Engineer: The target is a HEPN domain-containing protein from the Bacteroidota/Chlorobiota group: MNEQTRMDYIKYRFEKAYESLNDAKLLAQNKRWNSCVNRLYYAAFYSVIALLLTDNYDGLTHDGTRSQFNLKYIKDGKIDKEFGKLYSKLFDWRQKGDYGDLFDFTEEQVSPLINPTEKLLIEIQKRIIISTEE

The starting nanobody, numbered sequentially, is: QVQLQESGGGLVQPGGSLRLSCAASGFTSTIIIMRWYRQAPGEEREFVAFIDVDSGSTNYADSVKGRFTISRDNGKNTLYLQMNSLKPEDTAVYFCVAHLPGFYKSWGQGTQVTVSS

Co-folded model of the target and the binder:
Amino acid sequence: MNEQTRMDYIKYRFEKAYESLNDAKLLAQNKRWNSCVNRLYYAAFYSVIALLLTDNYDGLTHDGTRSQFNLKYIKDGKIDKEFGKLYSKLFDWRQKGDYGDLFDFTEEQVSPLINPTEKLLIEIQKRIIISTEE
Amino acid sequence: QVQLQESGGGLVQPGGSLRLSCAASGFTSTIIIMRWYRQAPGEEREFVAFIDVDSGSTNYADSVKGRFTISRDNGKNTLYLQMNSLKPEDTAVYFCVAHLPGFYKSWGQGTQVTVSS
């Protein structure tokens, strides 16, 4: 895959990430907190998938994506470990919200995750820019 | 949208100094990284330096390390490139670039730097 084609693919992944983040914000406005968590997780997930494409990882599962993100970027401090904690929380909470268990998330739990998730997307974009445009 | 305007280019003798400026206007709070690139005639565009807008972290091409300094004027949204100990191989059009969320970029029009005796 040539570099321009790879960068176009990364951009498409980030379009999905930002769409999911915007959906999360709309769901929060409508007090749909379980759905908001779901969209925050997918915003983070699509951004991490794009980052891992710079390392030639593709076809990863949700667990595989989390493992590679932690191993490649969190463990050695390339991305601040607080973002790793955020990703793991969204990963776990998305599963609780998706499977129709009796757990309902509240505004107090979810609303504080919106801005940090947007910051995660920006930090991942900066990492991609550093690795691909020097 | 973000608009960028470079200034400060010109003719200078080897060993001389110049300070380039890049004034940013528009939605400047969305800028996440700023860079300088340069392009000599017949050559590909070359990375020179970058600055992370939030952290202030910087990086430089090996060819300019120790001679060039990138900085920002907090509150005026102006990017600078202080160029010292200039050499003929630094002759190029210098471009300011702003990186925006979603992988969008804004480019300035460029300013000519010519290093010649």

Analyst: All structures and binding effects here are computed estimates, untested by experiment.

Engineer: What would you expect from D52E in the binder's CDR2 with F103Y in CDR3?

Analyst: Expect roughly unchanged binding, so the starting design remains the baseline. E52 preserves the salt bridge to target K126. Y103 keeps the target's F14, Q125 and I128, trading M7 and I129 for K11.

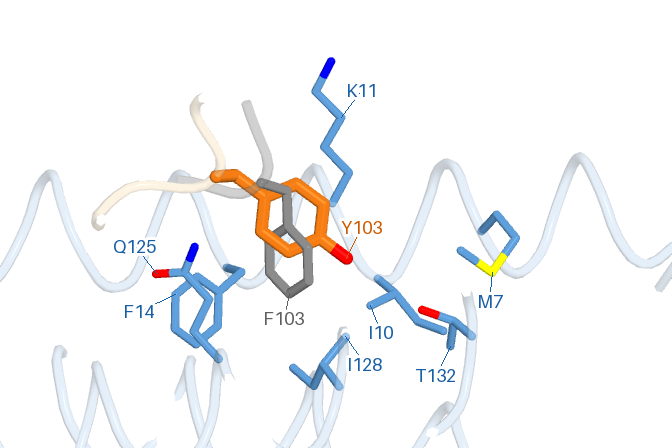
F103Y near target F14, Q125 and I128, with the old side chain gray, the new orange and target residues blue. Throughout, dashed lines are the polar contacts of just the one model drawn; the text follows the consensus of the predictions, so the two can differ.

Engineer: Predict the consequence of P101F in CDR3.

Analyst: Stronger engagement is predicted, making this the baseline. Proline only grazes target Y18 and Q125, whereas phenylalanine settles against F14, Y18, L21, E118, L121 and I122. Binder Y104 also reaches target Y18. Covering this largely hydrophobic helical patch likely outweighs the contacts that binder F50 and F103 lose.

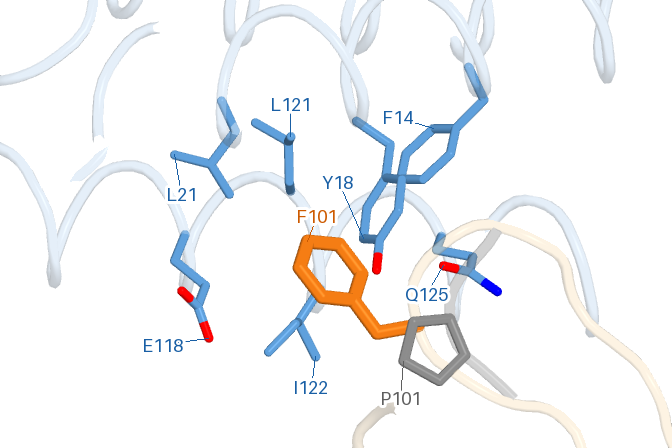
P101F among target F14, Y18, L21 and I122.

Engineer: Evaluate the effect on predicted affinity of H99Y with F101P, both in CDR3.

Analyst: Predicted affinity decreases, so neither is kept. Y99 retains histidine's contact with target I129 and adds a hydrogen bond to E133. Proline, however, vacates the hydrophobic patch, which is the likelier cause given the previous round.

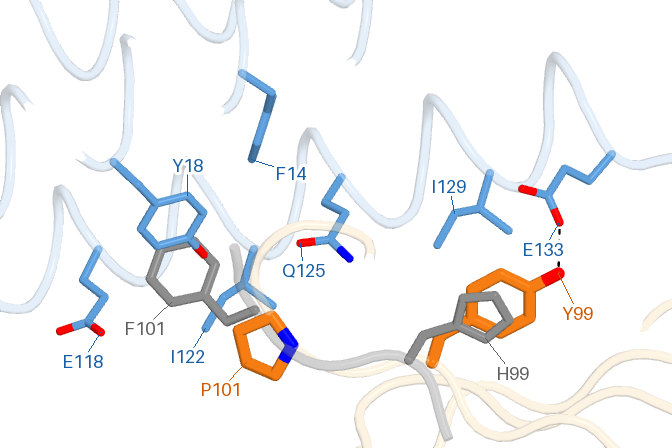
F101P and H99Y near target Y18, I122, I129 and E133.

Engineer: Would skipping F101L with F103L, in that same loop, mean missing a better predicted binder?

Analyst: No, predicted binding declines. L101 loses target L21, while L103 loses I128 but makes a backbone hydrogen bond to Q125. Contacts from binder I33, R35 and F50 also lapse. Leucines may cover less surface than the rings, though their effects aren't separable here.

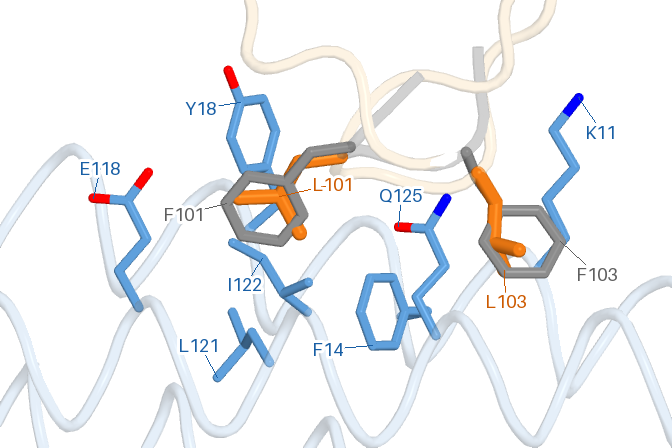
F101L and F103L near target K11, F14, Y18 and Q125.

Engineer: Would I33V in CDR1 with F50H in CDR2 be expected to raise or lower binding?

Analyst: They are predicted to raise it, and both join the baseline. V33 keeps target I129 but releases K126, and H50 has no stable contact here, where phenylalanine touched I130. These losses don't explain the gain, and neither mutation can be credited alone.

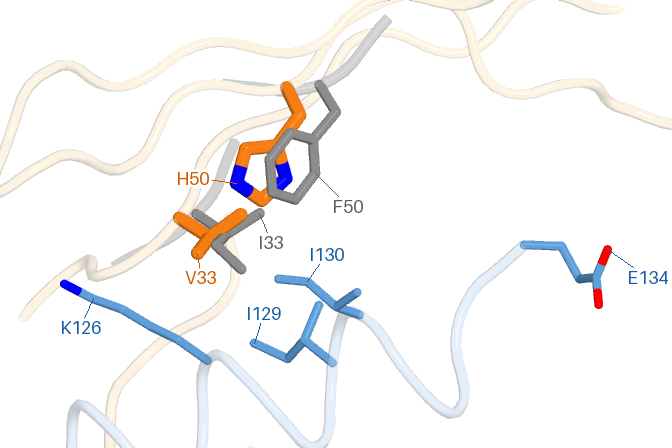
I33V and F50H near target K126, I129 and I130.

Engineer: What would you expect from I32Y in CDR1?

Analyst: Expect much weaker binding, so I32 stays. Isoleucine rests against target I122, Q125 and K126. With tyrosine, the complex can't be modeled reliably, so a poor fit for the ring is only a guess.

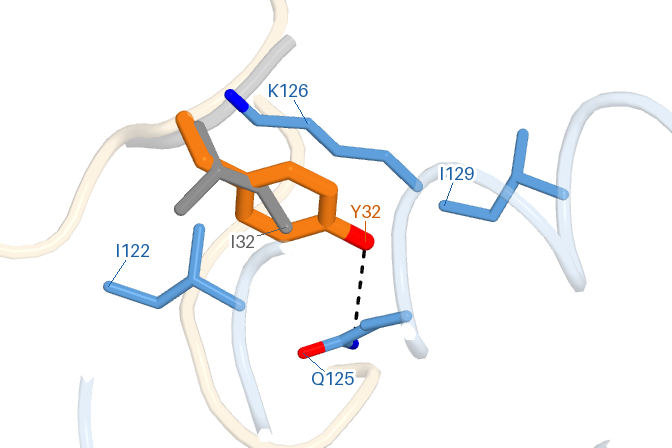
I32Y near target I122, Q125 and K126.

Engineer: Predict the consequence of F101Y in CDR3.

Analyst: Far weaker engagement is predicted, leaving the baseline unchanged. Tyrosine keeps only target Y18 and I122, losing F14, L21, E118 and L121. Its hydroxyl may be hard to accommodate in that greasy patch, displacing the ring.

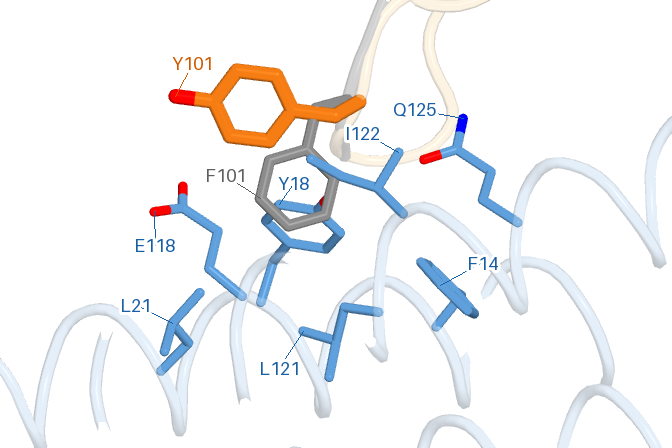
F101Y among target F14, Y18, L21 and I122.

Engineer: How does F101E affect the computed affinity?

Analyst: Predicted affinity decreases, so it isn't kept. Of phenylalanine's partners, glutamate still nestles against only target I122, and its negative charge lies near E118. Repulsion and lost hydrophobic contact plausibly both contribute, though the contacts don't explain why tyrosine fares worse.

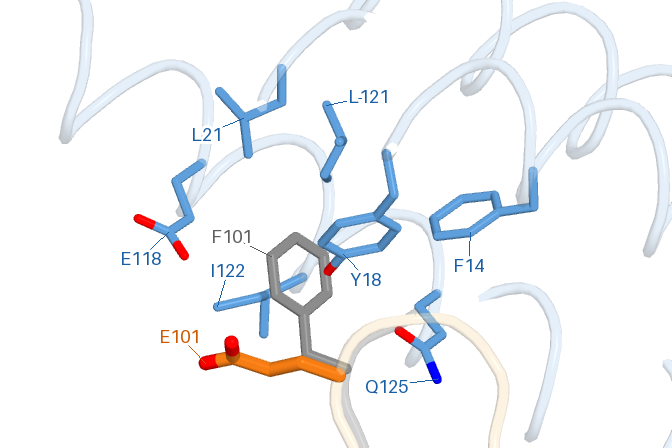
F101E near target E118, L121 and I122.

Engineer: Would skipping H99Y with G102Y, both in CDR3, mean missing a better predicted binder?

Analyst: No, predicted binding declines sharply. Y99 again hydrogen-bonds to target E133. Y102 reaches Y18 and N22 but gives up glycine's backbone hydrogen bond to Q125. Meanwhile binder F101 loses target F14, L21 and L121, suggesting that the added bulk unseats it.

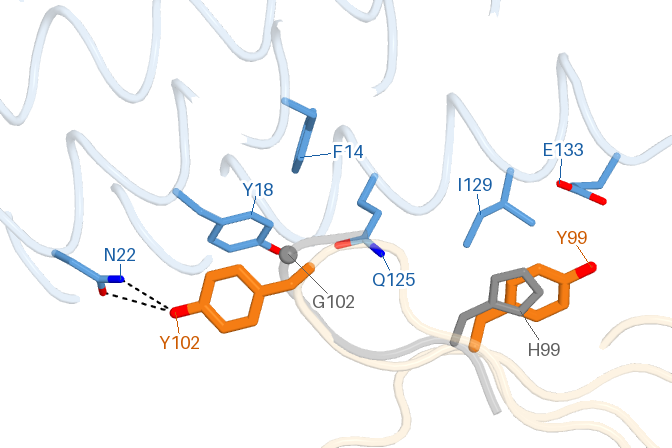
G102Y and H99Y near target Y18, N22, Q125 and E133.

Engineer: Would R35M in CDR1 be expected to raise or lower binding?

Analyst: It is predicted to raise it, so M35 enters the baseline. Arginine forms salt bridges with target E133 and E134 in the starting design, but by now only brushes them. Methionine lies against I129 and E133, and binder framework Y37 gains a hydrogen bond to E133. A snug neutral side chain seems preferable to a loosely paired charge.

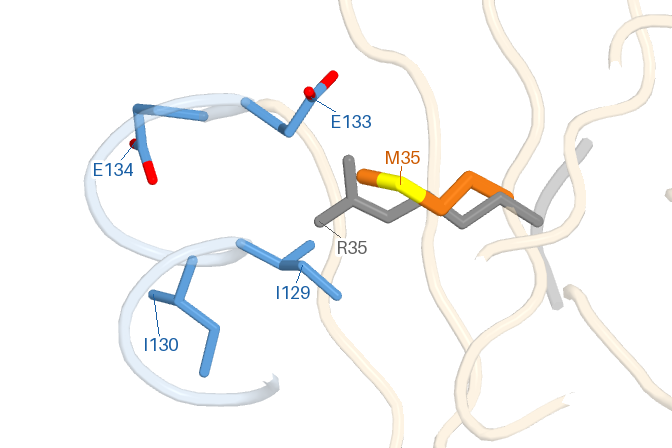
R35M near target I129, E133 and E134.

Engineer: What would you expect from I32W in CDR1 with G102Y in CDR3?

Analyst: Expect much weaker binding, so neither stays. W32 keeps isoleucine's partners, and Y102 retains the backbone bond to target Q125 while touching F14 and E15. Yet binder V33 loses target I129, and F101 loses F14 and L21. Both designs containing Y102 disturb F101, which is suggestive, but neither isolates the cause.

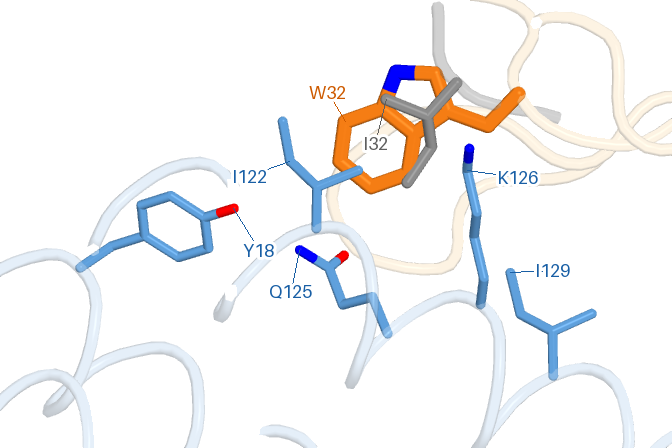
I32W near target I122, Q125 and K126.

Engineer: Predict the consequence of F101L alone in CDR3.

Analyst: Weaker engagement is predicted, so F101 stays. Leucine keeps most of the patch but again misses target L21. Binder V33 gains target K126, while I32 and D54 lose it. Hydrophobicity alone seems insufficient without phenylalanine's reach.

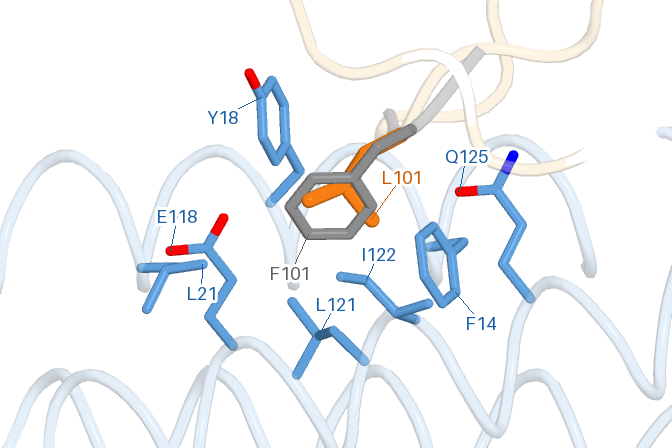
F101L among target F14, Y18, L21 and I122.

Engineer: Evaluate the effect of V33I in CDR1 with D52S in CDR2.

Analyst: Predicted affinity falls steeply, so the baseline stands. I33 adds target K126 and I130 to valine's I129 contact. S52 replaces the K126 salt bridge with a hydrogen bond, and binder F101 loses target L21. The missing charge may matter, but this also reverses part of an earlier favorable pair.

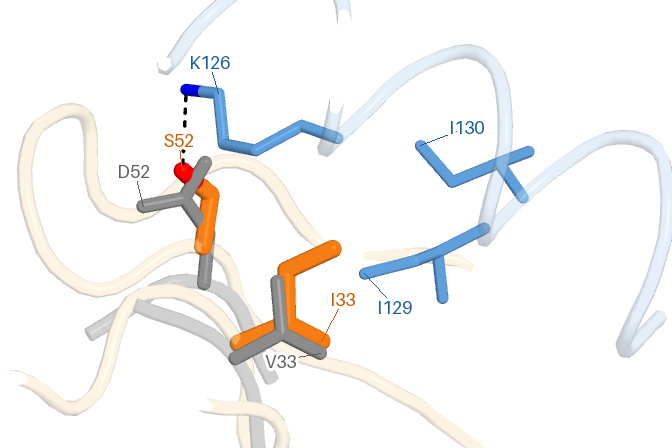
V33I and D52S near target K126, I129 and I130.

Engineer: Would skipping D52N in CDR2 with H99L in CDR3 mean missing a better predicted binder?

Analyst: No, predicted binding is far weaker. Asparagine lacks the charge that pairs with target K126, and leucine replaces a polar ring against I129 and E133. No trustworthy bound structure emerges, so the cause remains uncertain.

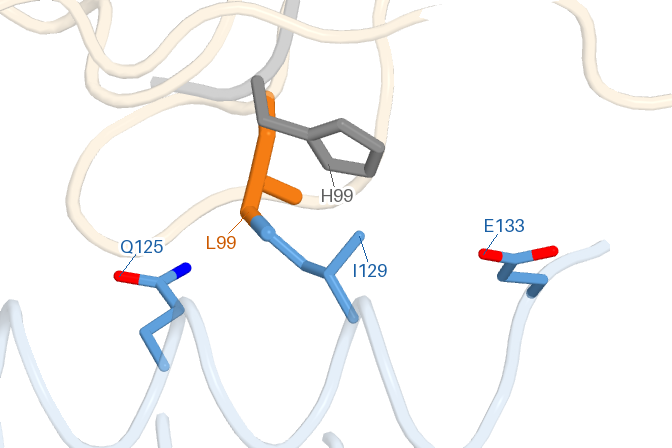
H99L near target Q125, I129 and E133.

Engineer: Would I32S in CDR1 with F103G in CDR3 be expected to raise or lower binding?

Analyst: They are predicted to lower it greatly, so neither is kept. Both strip away hydrophobic bulk, I32's against target I122, Q125 and K126, and F103's against K11, F14, Q125 and I128. The binder's placement becomes too uncertain to describe new contacts.

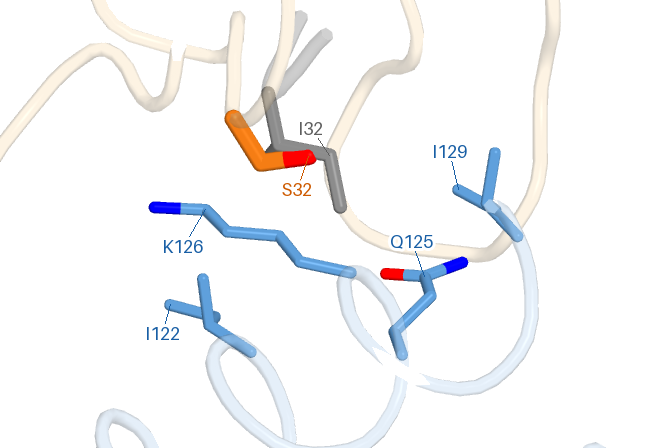
I32S near target I122, Q125 and K126.

Engineer: Which design comes out best overall?

Analyst: The one carrying I33V, R35M, F50H and P101F, with a confidently modeled interface and far stronger predicted binding than the start: QVQLQESGGGLVQPGGSLRLSCAASGFTSTIIVMMWYRQAPGEEREFVAHIDVDSGSTNYADSVKGRFTISRDNGKNTLYLQMNSLKPEDTAVYFCVAHLFGFYKSWGQGTQVTVSS

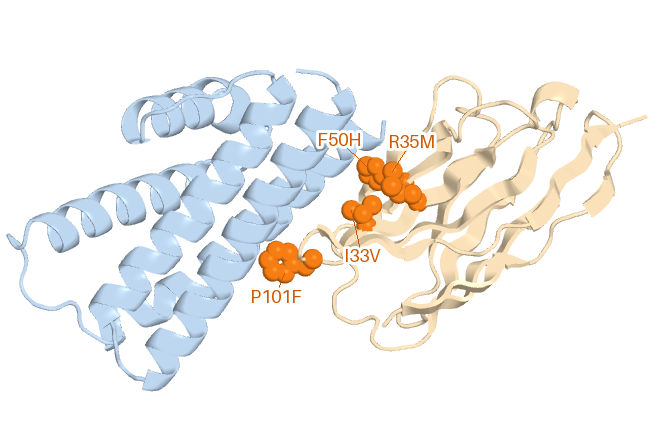
The final complex, with the target pale blue, the binder pale orange and changed side chains as orange spheres.

Engineer: What does this target want from a binder?

Analyst: The predictions favor phenylalanine at binder 101, covering the target's hydrophobic patch around F14, Y18, L21, L121 and I122. Proline, leucine, tyrosine and glutamate all fare worse there. Beside it, they favor G102 and a ring at 103, with the backbones of L100, G102 and F103 hydrogen-bonding to target Q125.

Along that helix, they favor binder I32 against target I122, V33 and M35 against I129, and the acidic D52 and D54 paired with K126. Binder H50, adopted together with V33, touches target I130 in the final model. Binder Y37, H99 and K105 hold target E133, while framework F47 meets E134.

They argue against tyrosine at binder 32 and, on the weaker evidence of paired mutations, against tryptophan or serine there, bulk at 102, leucine or glycine at 103, and losing the charge at 52.